Minibinder edits against an IS200-like transposase domain

A phenylalanine on one of the target's strands sits in the middle of the site, where both helices and a strand of the starting binder meet it. The target is a transposase IS200-like domain-containing protein, and the binder is a 92-residue minibinder. All structures and outcomes here are computed predictions, and none has been measured.

Target sequence: MGVTLRTNANIAFQCAYHVVWCPKYRRKVIGGRMERRLKEIIVEVIEEKGAWLIEMETMPDHVHLLVEVDPQYGVHKLVKAIKGRSSRLLREEFPWLRSRLPSLWTNSYFVATVGGAPLSVIKRYVETQKDR

Starting design: QNIIKKFLKKAMKLFFKFVDKEEEKEENDGDDEEEEEEEEEEEEEEEEEAQKALQKIVNKYKKKIKKYLFKHGHEHEHELFFIDAEFVFDNQ

Modelled complex:
């Protein structure tokens, strides 16, 4: 095994996470300026936490992310940071979110891990979701 | 690649079904003084049921991926390959 410090980190990054979560009630609130702002916030948090955004797709009623995360930090901490910050900032910047929803996001999210497979296979799947 | 795509699609459909069911309960006004403990128990059972259904999907596709890798000459890679998924419930 041609393992270096990079390869040990690559093992962690070859464990990309597919993450999905929804607005409260699965309301179709993600669009327009709110959607653009949400994407900016997601990118900002990911970069601040030292994670890598592989693919992102927002739909009116849910968010798809494909991310690589330092295993010591963990995908769950990353998702909580994204949901927390985006909920606070978006509710401040778009007051209609406060009047329509008791909170921006549901209490739950979906995480899937696929490891050992070449990253190109995982990327292709996320890319095909965008075409829908 | 089709196996992974089908796995994610099926798991996401299960997730959306669970979210819709969970949100329906939260829209109800819970004003009874004794329902709180029973609702917490019911929610834990529904979350456990959803996790079990997801785990069945995970196990099914683990077998499919192992079979695919073996069939296509990647016999040793199946030992290094893993797939997992979970629903995470934020109580904070």
């Amino acid at each position: 095994m041609g393992v270096t410090l990079r390869t040990n980190a690559n093992i962690a990054f070859q464990c990309a996470y597919h993450v999905v979560w929804c607005p409260k009630y699965r309301r179709k609130v993600i669009g327009g300026r709110m959607e653009r702002r949400l994407k900016e916030i997601i990118v900002e948090v990911i970069e601040e936490k030292g994670a890598w955004l592989i693919e992102m797709e927002t739909m009116p009623d849910h968010v798809h992310l494909l991310v690589e995360v330092d295993p010591q930090y963990g995908v769950h901490k990353l998702v909580k940071a994204i949901k927390g910050r985006s909920s606070r900032l978006l509710r401040e910047e778009f007051p209609w979110l406060r009047s329509r929803l008791p909170s921006l996001w549901t209490n739950s999210y979906f995480v899937a891990t696929v490891g050992g497979a070449p990253l190109s296979v995982i990327k292709r799947y996320v890319e095909t979701q965008k075409d829908r | 690649q089709n196996i992974i795509k089908k796995f994610l699609k099926k798991a996401m459909k299960l997730f959306f079904k669970f979210v819709d069911k969970e949100e329906e309960k939260e829209e109800n006004d819970g004003d009874d003084e004794e329902e709180e403990e029973e609702e917490e128990e019911e929610e834990e059972e529904e979350e456990e049921e959803a996790q079990k259904a997801l785990q069945k999907i995970v196990n099914k596709y683990k077998k499919k991926i192992k079979k695919y890798l073996f069939k296509h000459g990647h016999e040793h890679e199946h030992e290094l390959f893993f797939i997992d998924a979970e629903f995470v419930f934020d109580n904070q």

That central residue is the target's Phe110. The binder's first helix runs across it and the target's Val20 toward a loop bearing Lys24, Tyr25 and Arg26. The binder's strand pairs with the target's backbone from Asn107 to Gly115. Each step edits the best design so far, called the parent. Edited residues are always the binder's, and the partners they contact are the target's.

Lys5→Tyr with Glu23→Gly, both in the first helix, leaves predicted binding about level, and the parent stays. Tyr5 rests against the target's Tyr125, which lysine only grazed. Gly23 gives up a salt bridge to Lys24, a hydrogen bond to the Tyr25 backbone and contact with Thr106. Either these matter little or the new aromatic contact offsets them.

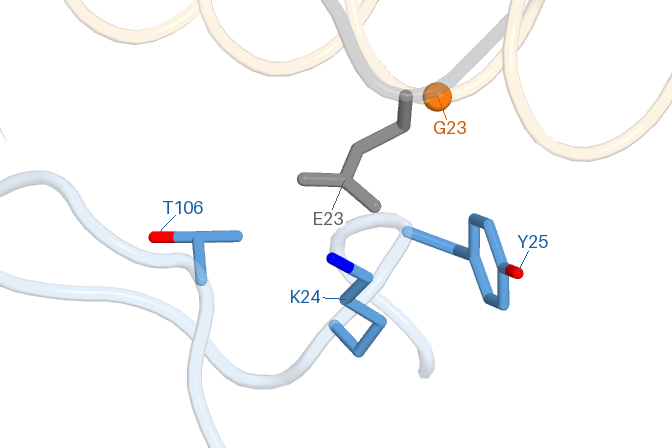
Glu23→Gly near the target's Lys24, Tyr25 and Thr106, with the old side chain gray, the new one orange and target residues blue. The close-ups each come from a single predicted structure, whose polar contacts are dashed; only those that persist from model to model count as bonds in the text.

Leu54→Val with Asp90→Tyr gives a poorer predicted binder and is dropped. In the second helix, the shorter valine no longer reaches the target's Phe110. Just past the binder's strand, Tyr90 keeps the backbone hydrogen bond to Asn107 and adds contact with Tyr109, but a neutral ring cannot replace the salt bridge to Lys83. Either loss could be responsible.

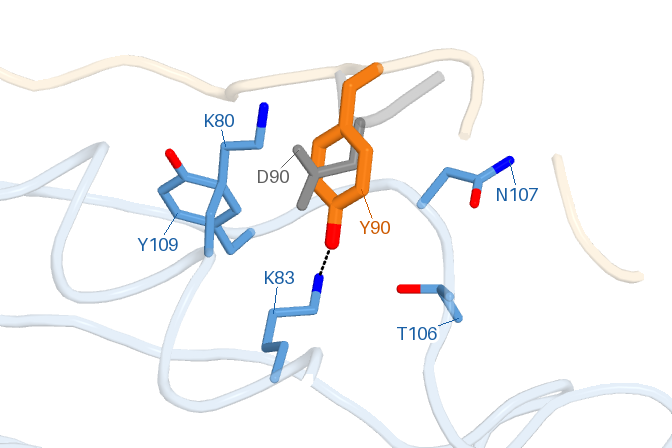
Asp90→Tyr beside the target's Lys83, Asn107 and Tyr109.

Phe15→Tyr with Glu27→Leu makes no real difference to the prediction, so neither is kept. The ring at 15, in the first helix, still lies against the target's Val20, Trp21 and Ser108 to Phe110, and its new hydroxyl hydrogen-bonds to the side chain and backbone of Ser108. Leu27 touches Tyr25 as glutamate did. The contacts do not explain why the added bonds bring no net gain.

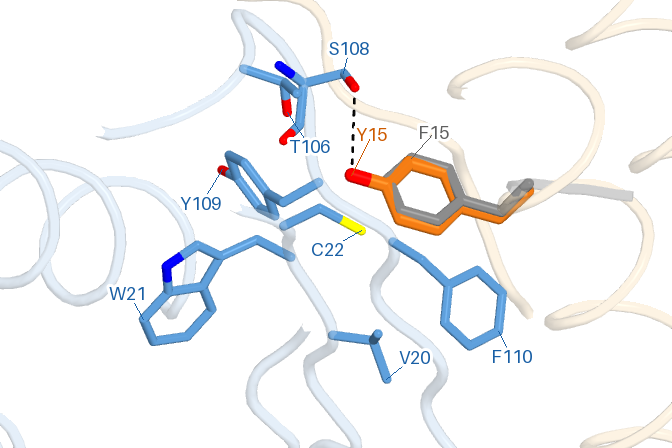
Phe15→Tyr among the target's Val20, Trp21, Ser108, Tyr109 and Phe110.

Phe16→Gly with Phe81→Trp is expected to hurt, and the parent stands. Phe16, in the first helix, covered the target's Val20, Cys22, Arg26 and His62, whereas glycine offers only a backbone hydrogen bond to Arg26. Trp81, in the loop before the binder's strand, extends its reach to Val114 and Gly115. The uncovered patch is the likelier cause, and glycine also tends to destabilize helices.

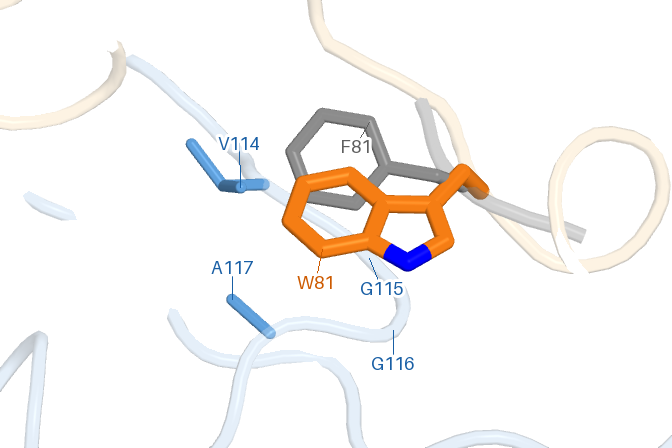
Phe81→Trp along the target's Val114 to Ala117.

Lys5→Gln with Phe81→Tyr yields neither a better nor a poorer predicted binder and is set aside. Gln5 sits more fully against the target's Tyr125, while Tyr81 keeps Gly116 and loses Ala117. The binder's unedited Leu54 also leaves Phe110, which suggests that this contact is dispensable.

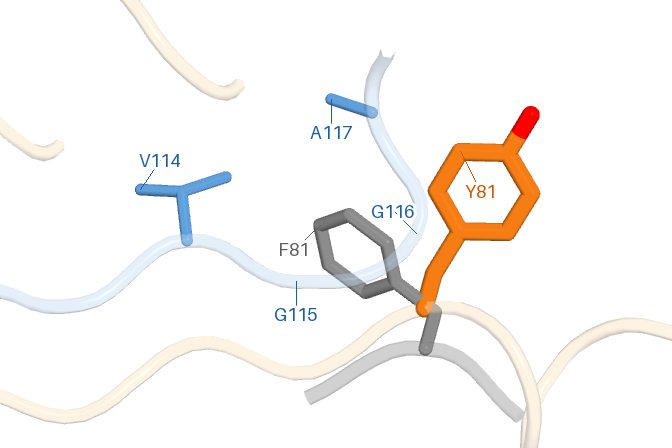
Phe81→Tyr near the target's Gly116 and Ala117.

Glu23→Phe with Phe82→Tyr is expected neither to help nor to hurt, and the parent is unchanged. Phe23 touches the target's Tyr25 but lacks glutamate's polar bonds, including the salt bridge to Lys24. Tyr82, at the start of the binder's strand, keeps Thr113 and the backbone bond to Gly115 but loses Cys15. Its hydroxyl finds no target partner here.

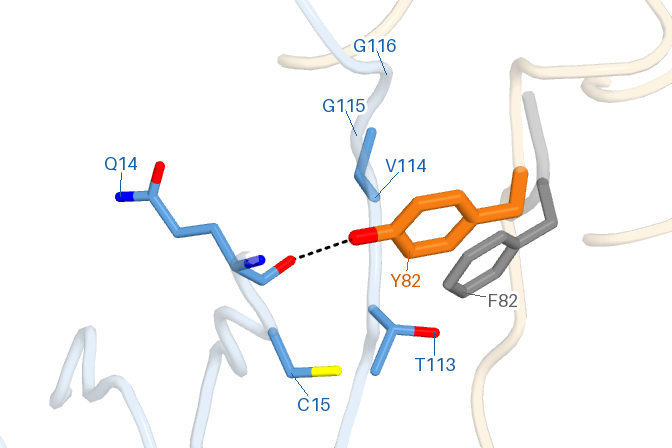
Phe82→Tyr near the target's Cys15, Thr113 and Gly115.

Val88→Leu with Asp90→Tyr produces a poorer predicted binder and is discarded. Leu88 preserves the strand's pairing with the target's Tyr109 and also reaches Val111. Tyr90 now leans on Lys80, again without a salt bridge to Lys83. Both designs carrying Tyr90 do worse, which points to the missing charge, although neither tests it alone.

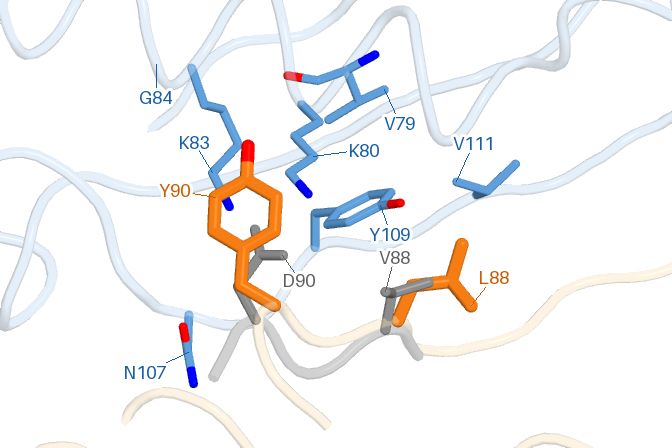
Asp90→Tyr and Val88→Leu with the target's Lys80, Lys83, Tyr109 and Val111.

Asp20→Gln with Glu86→Lys leaves the prediction essentially unchanged and is not adopted. Gln20, in the first helix, loses the salt bridge to the target's Arg26 and hardly reaches it. In the strand, Lys86 trades a hydrogen bond to His76 for contact with Val111, keeping its backbone bond to that residue. Neither acid appears essential.

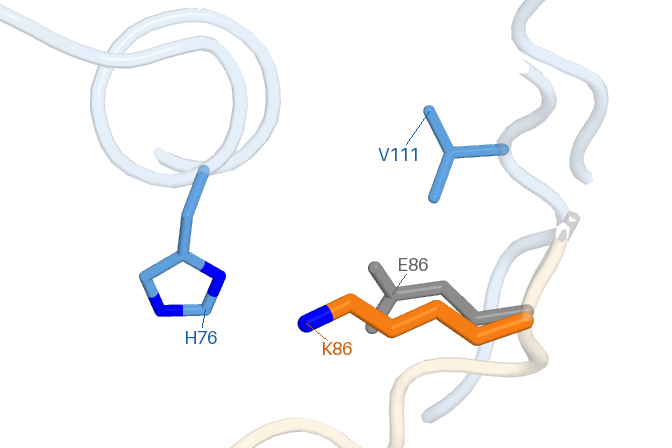
Glu86→Lys near the target's His76 and Val111.

Phe15→Ser with Asp20→Gln is expected to hurt, so the parent remains. Serine retains only the target's Phe110, leaving Val20, Trp21, Ser108 and Tyr109. Gln20 again loses the Arg26 salt bridge, but that was tolerated in the previous step. Removing the large ring at 15 is therefore the probable cost.

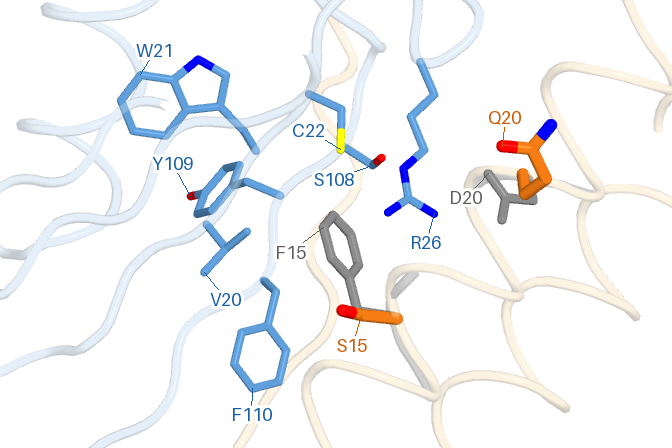
Phe15→Ser and Asp20→Gln with the target's Val20, Trp21, Arg26 and Phe110.

Gln1→Asp with Glu23→Tyr makes a poorer predicted binder and goes no further. At the binder's N-terminus, Asp1 loses a faint contact with the target's Val121. Tyr23 keeps only Tyr25, giving up Lys24 and Thr106. Glycine and phenylalanine shed the same partners without a net penalty, so the contacts do not explain this result well.

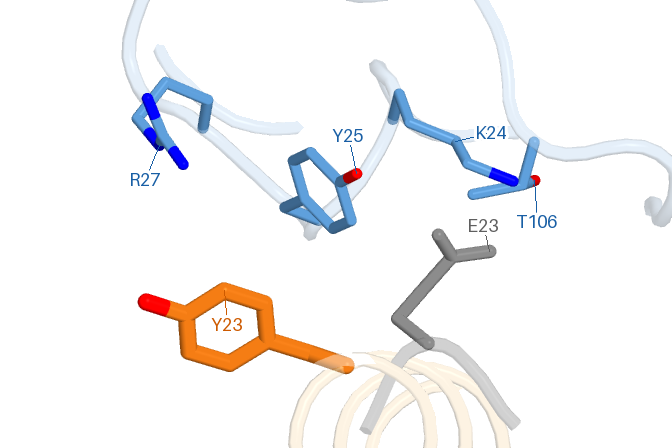
Glu23→Tyr beside the target's Lys24, Tyr25 and Thr106.

Asp84→Glu with Glu86→Gln holds predicted binding about steady, and the parent is retained. Both strand residues keep their backbone hydrogen bonds, to the target's Thr113 and Val111 respectively, while Gln86 lets go of His76 and lies against Val111. Pairing through the main chain probably explains this tolerance.

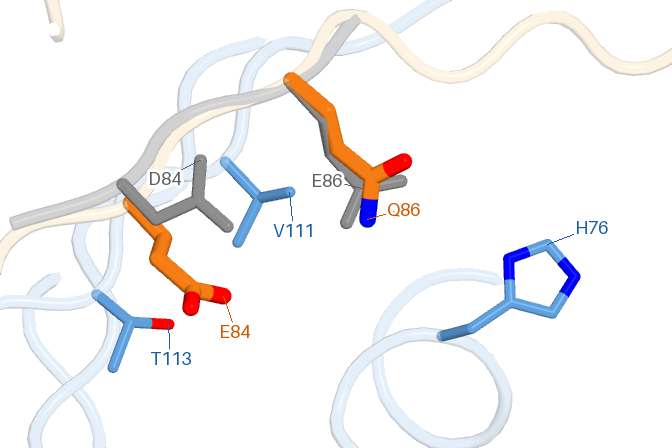
Glu86→Gln and Asp84→Glu with the target's His76, Val111 and Thr113.

Phe15→Tyr with Asp90→Glu gives a better predicted binder, which becomes the parent. Tyr15 again hydrogen-bonds to the target's Ser108. Glu90 keeps the Lys83 salt bridge and the Asn107 backbone bond, and its longer side chain also reaches Tyr109. Since Tyr15 brought no gain alongside Leu27, Glu90 may be the difference, but the two edits could also act together.

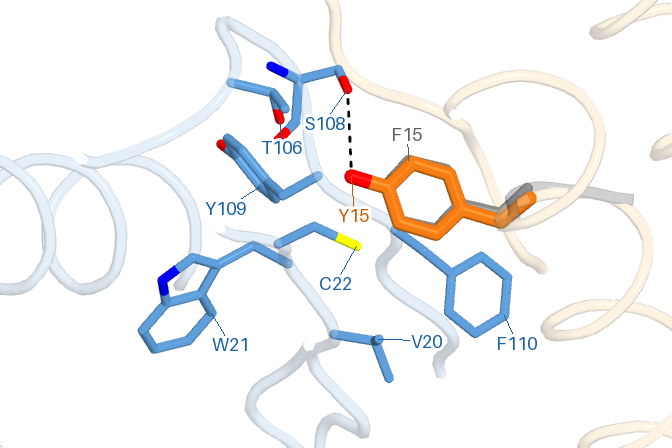
Phe15→Tyr near the target's Val20, Ser108, Tyr109 and Phe110.

Leu8→Ile with Phe16→Asp is expected to hurt relative to this new parent and is dropped. Ile8, in the first helix, touches the target's His18 as leucine did. Asp16 forms a salt bridge to Arg26 but abandons Val20, Cys22 and His62. A charge pair seems a poor substitute for a ring covering that largely nonpolar patch.

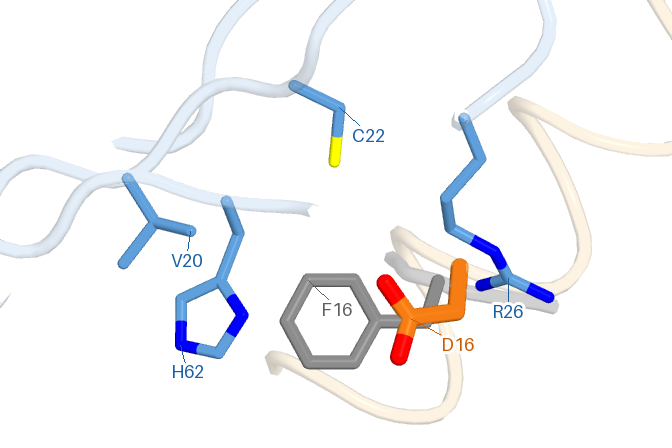
Phe16→Asp with the target's Val20, Cys22, Arg26 and His62.

Phe16→Gln with Glu86→Ala results in a poorer predicted binder, and neither edit is carried forward. Gln16 touches only the target's Arg26. Ala86 keeps the backbone bond to Val111 but loses the side-chain contact, and the binder's modelled position shifts. Every replacement of Phe16 has accompanied a decline, making it the main suspect, though alanine may contribute.

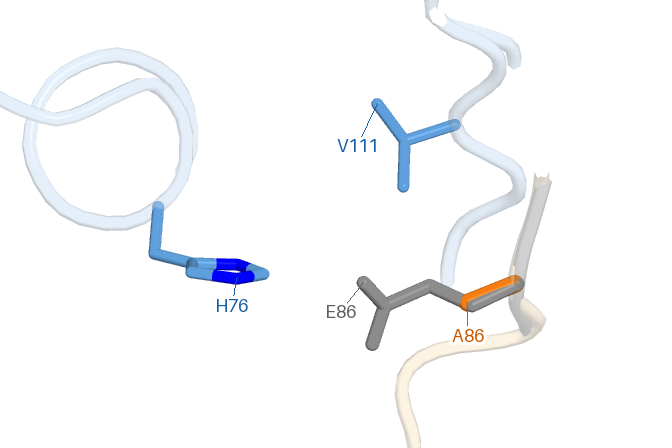
Glu86→Ala near the target's His76 and Val111.

Phe82→Tyr with Asp84→Arg is expected to help, and this design takes over as the parent. Tyr82 now hydrogen-bonds to the backbone of the target's Gln14 and lies along Val114 to Gly116 instead of Thr113. Arg84 shows only the existing backbone bond to Thr113. Elsewhere, the binder's Ile3, Ile4 and Leu8 gain contact with the target's Tyr125, Ile122 and Phe110, respectively. Tyr82 brought no gain earlier, so the benefit may depend on Arg84 or on the changed parent.

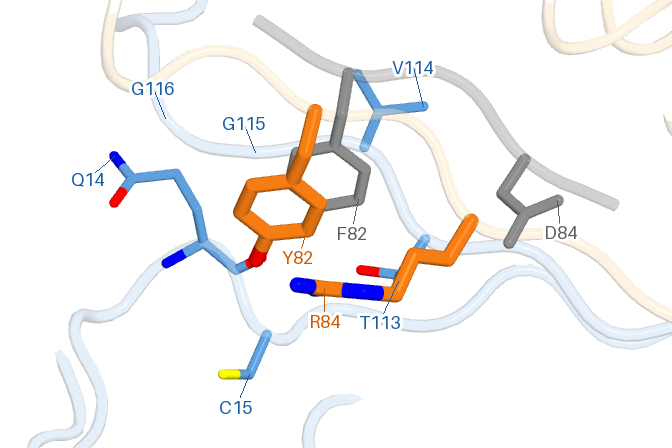
Phe82→Tyr and Asp84→Arg with the target's Gln14 and Thr113 to Gly116.

Met12→Ile with Leu80→Pro makes a poorer predicted binder, so the parent stays. Ile12, in the first helix, still meets the target's Val20 and Phe110. Pro80, in the third helix, only brushes Gly116, and the binder's Ile3 and Ile4 lose their new contacts. Proline may distort its helix, or the branched isoleucine may fit less well than flexible methionine.

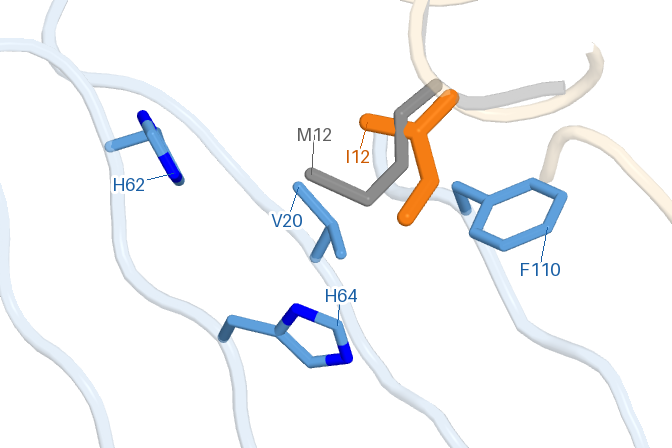
Met12→Ile near the target's Val20 and Phe110.

The best design overall carries Phe15→Tyr, Phe82→Tyr, Asp84→Arg and Asp90→Glu. It is a far better predicted binder than the start, with a confidently modelled interface.

Final design: QNIIKKFLKKAMKLYFKFVDKEEEKEENDGDDEEEEEEEEEEEEEEEEEAQKALQKIVNKYKKKIKKYLFKHGHEHEHELFYIRAEFVFENQ

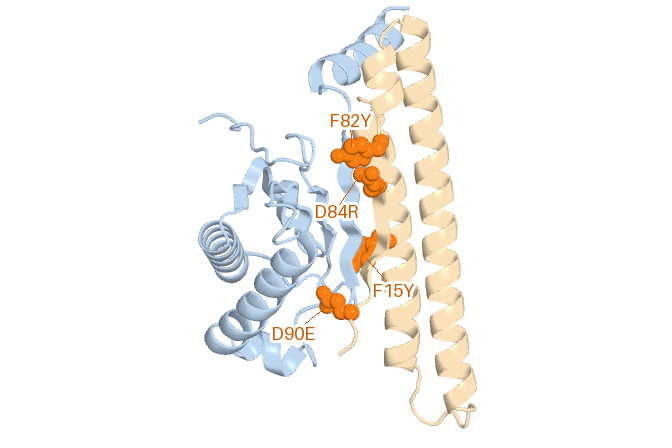
The final complex, with the target pale blue, the binder pale orange and side chains that differ from the start as orange spheres.

Against this target, the predictions favor a nonpolar helix face next to a paired strand. The binder's Leu8, Ala11, Met12, Ala85 and Phe87 surround the target's Phe110, while the strand from 82 to 88 bonds through its backbone. Binder positions 15 and 16 appear to need aromatic rings: tyrosine at 15 can bond to the target's Ser108, and phenylalanine at 16 covers its Val20, Cys22 and His62. At 90 they favor an acid facing the target's Lys83, with glutamate in the best design, and Tyr82 with Arg84 is favored as a pair. Binder positions 5, 20, 27 and 86 look more forgiving, and results at 23 are mixed. Because edits came in pairs, what to avoid is an inference: serine at 15, glycine or polar residues at 16, tyrosine at 90, and the combination of Ile12 with Pro80.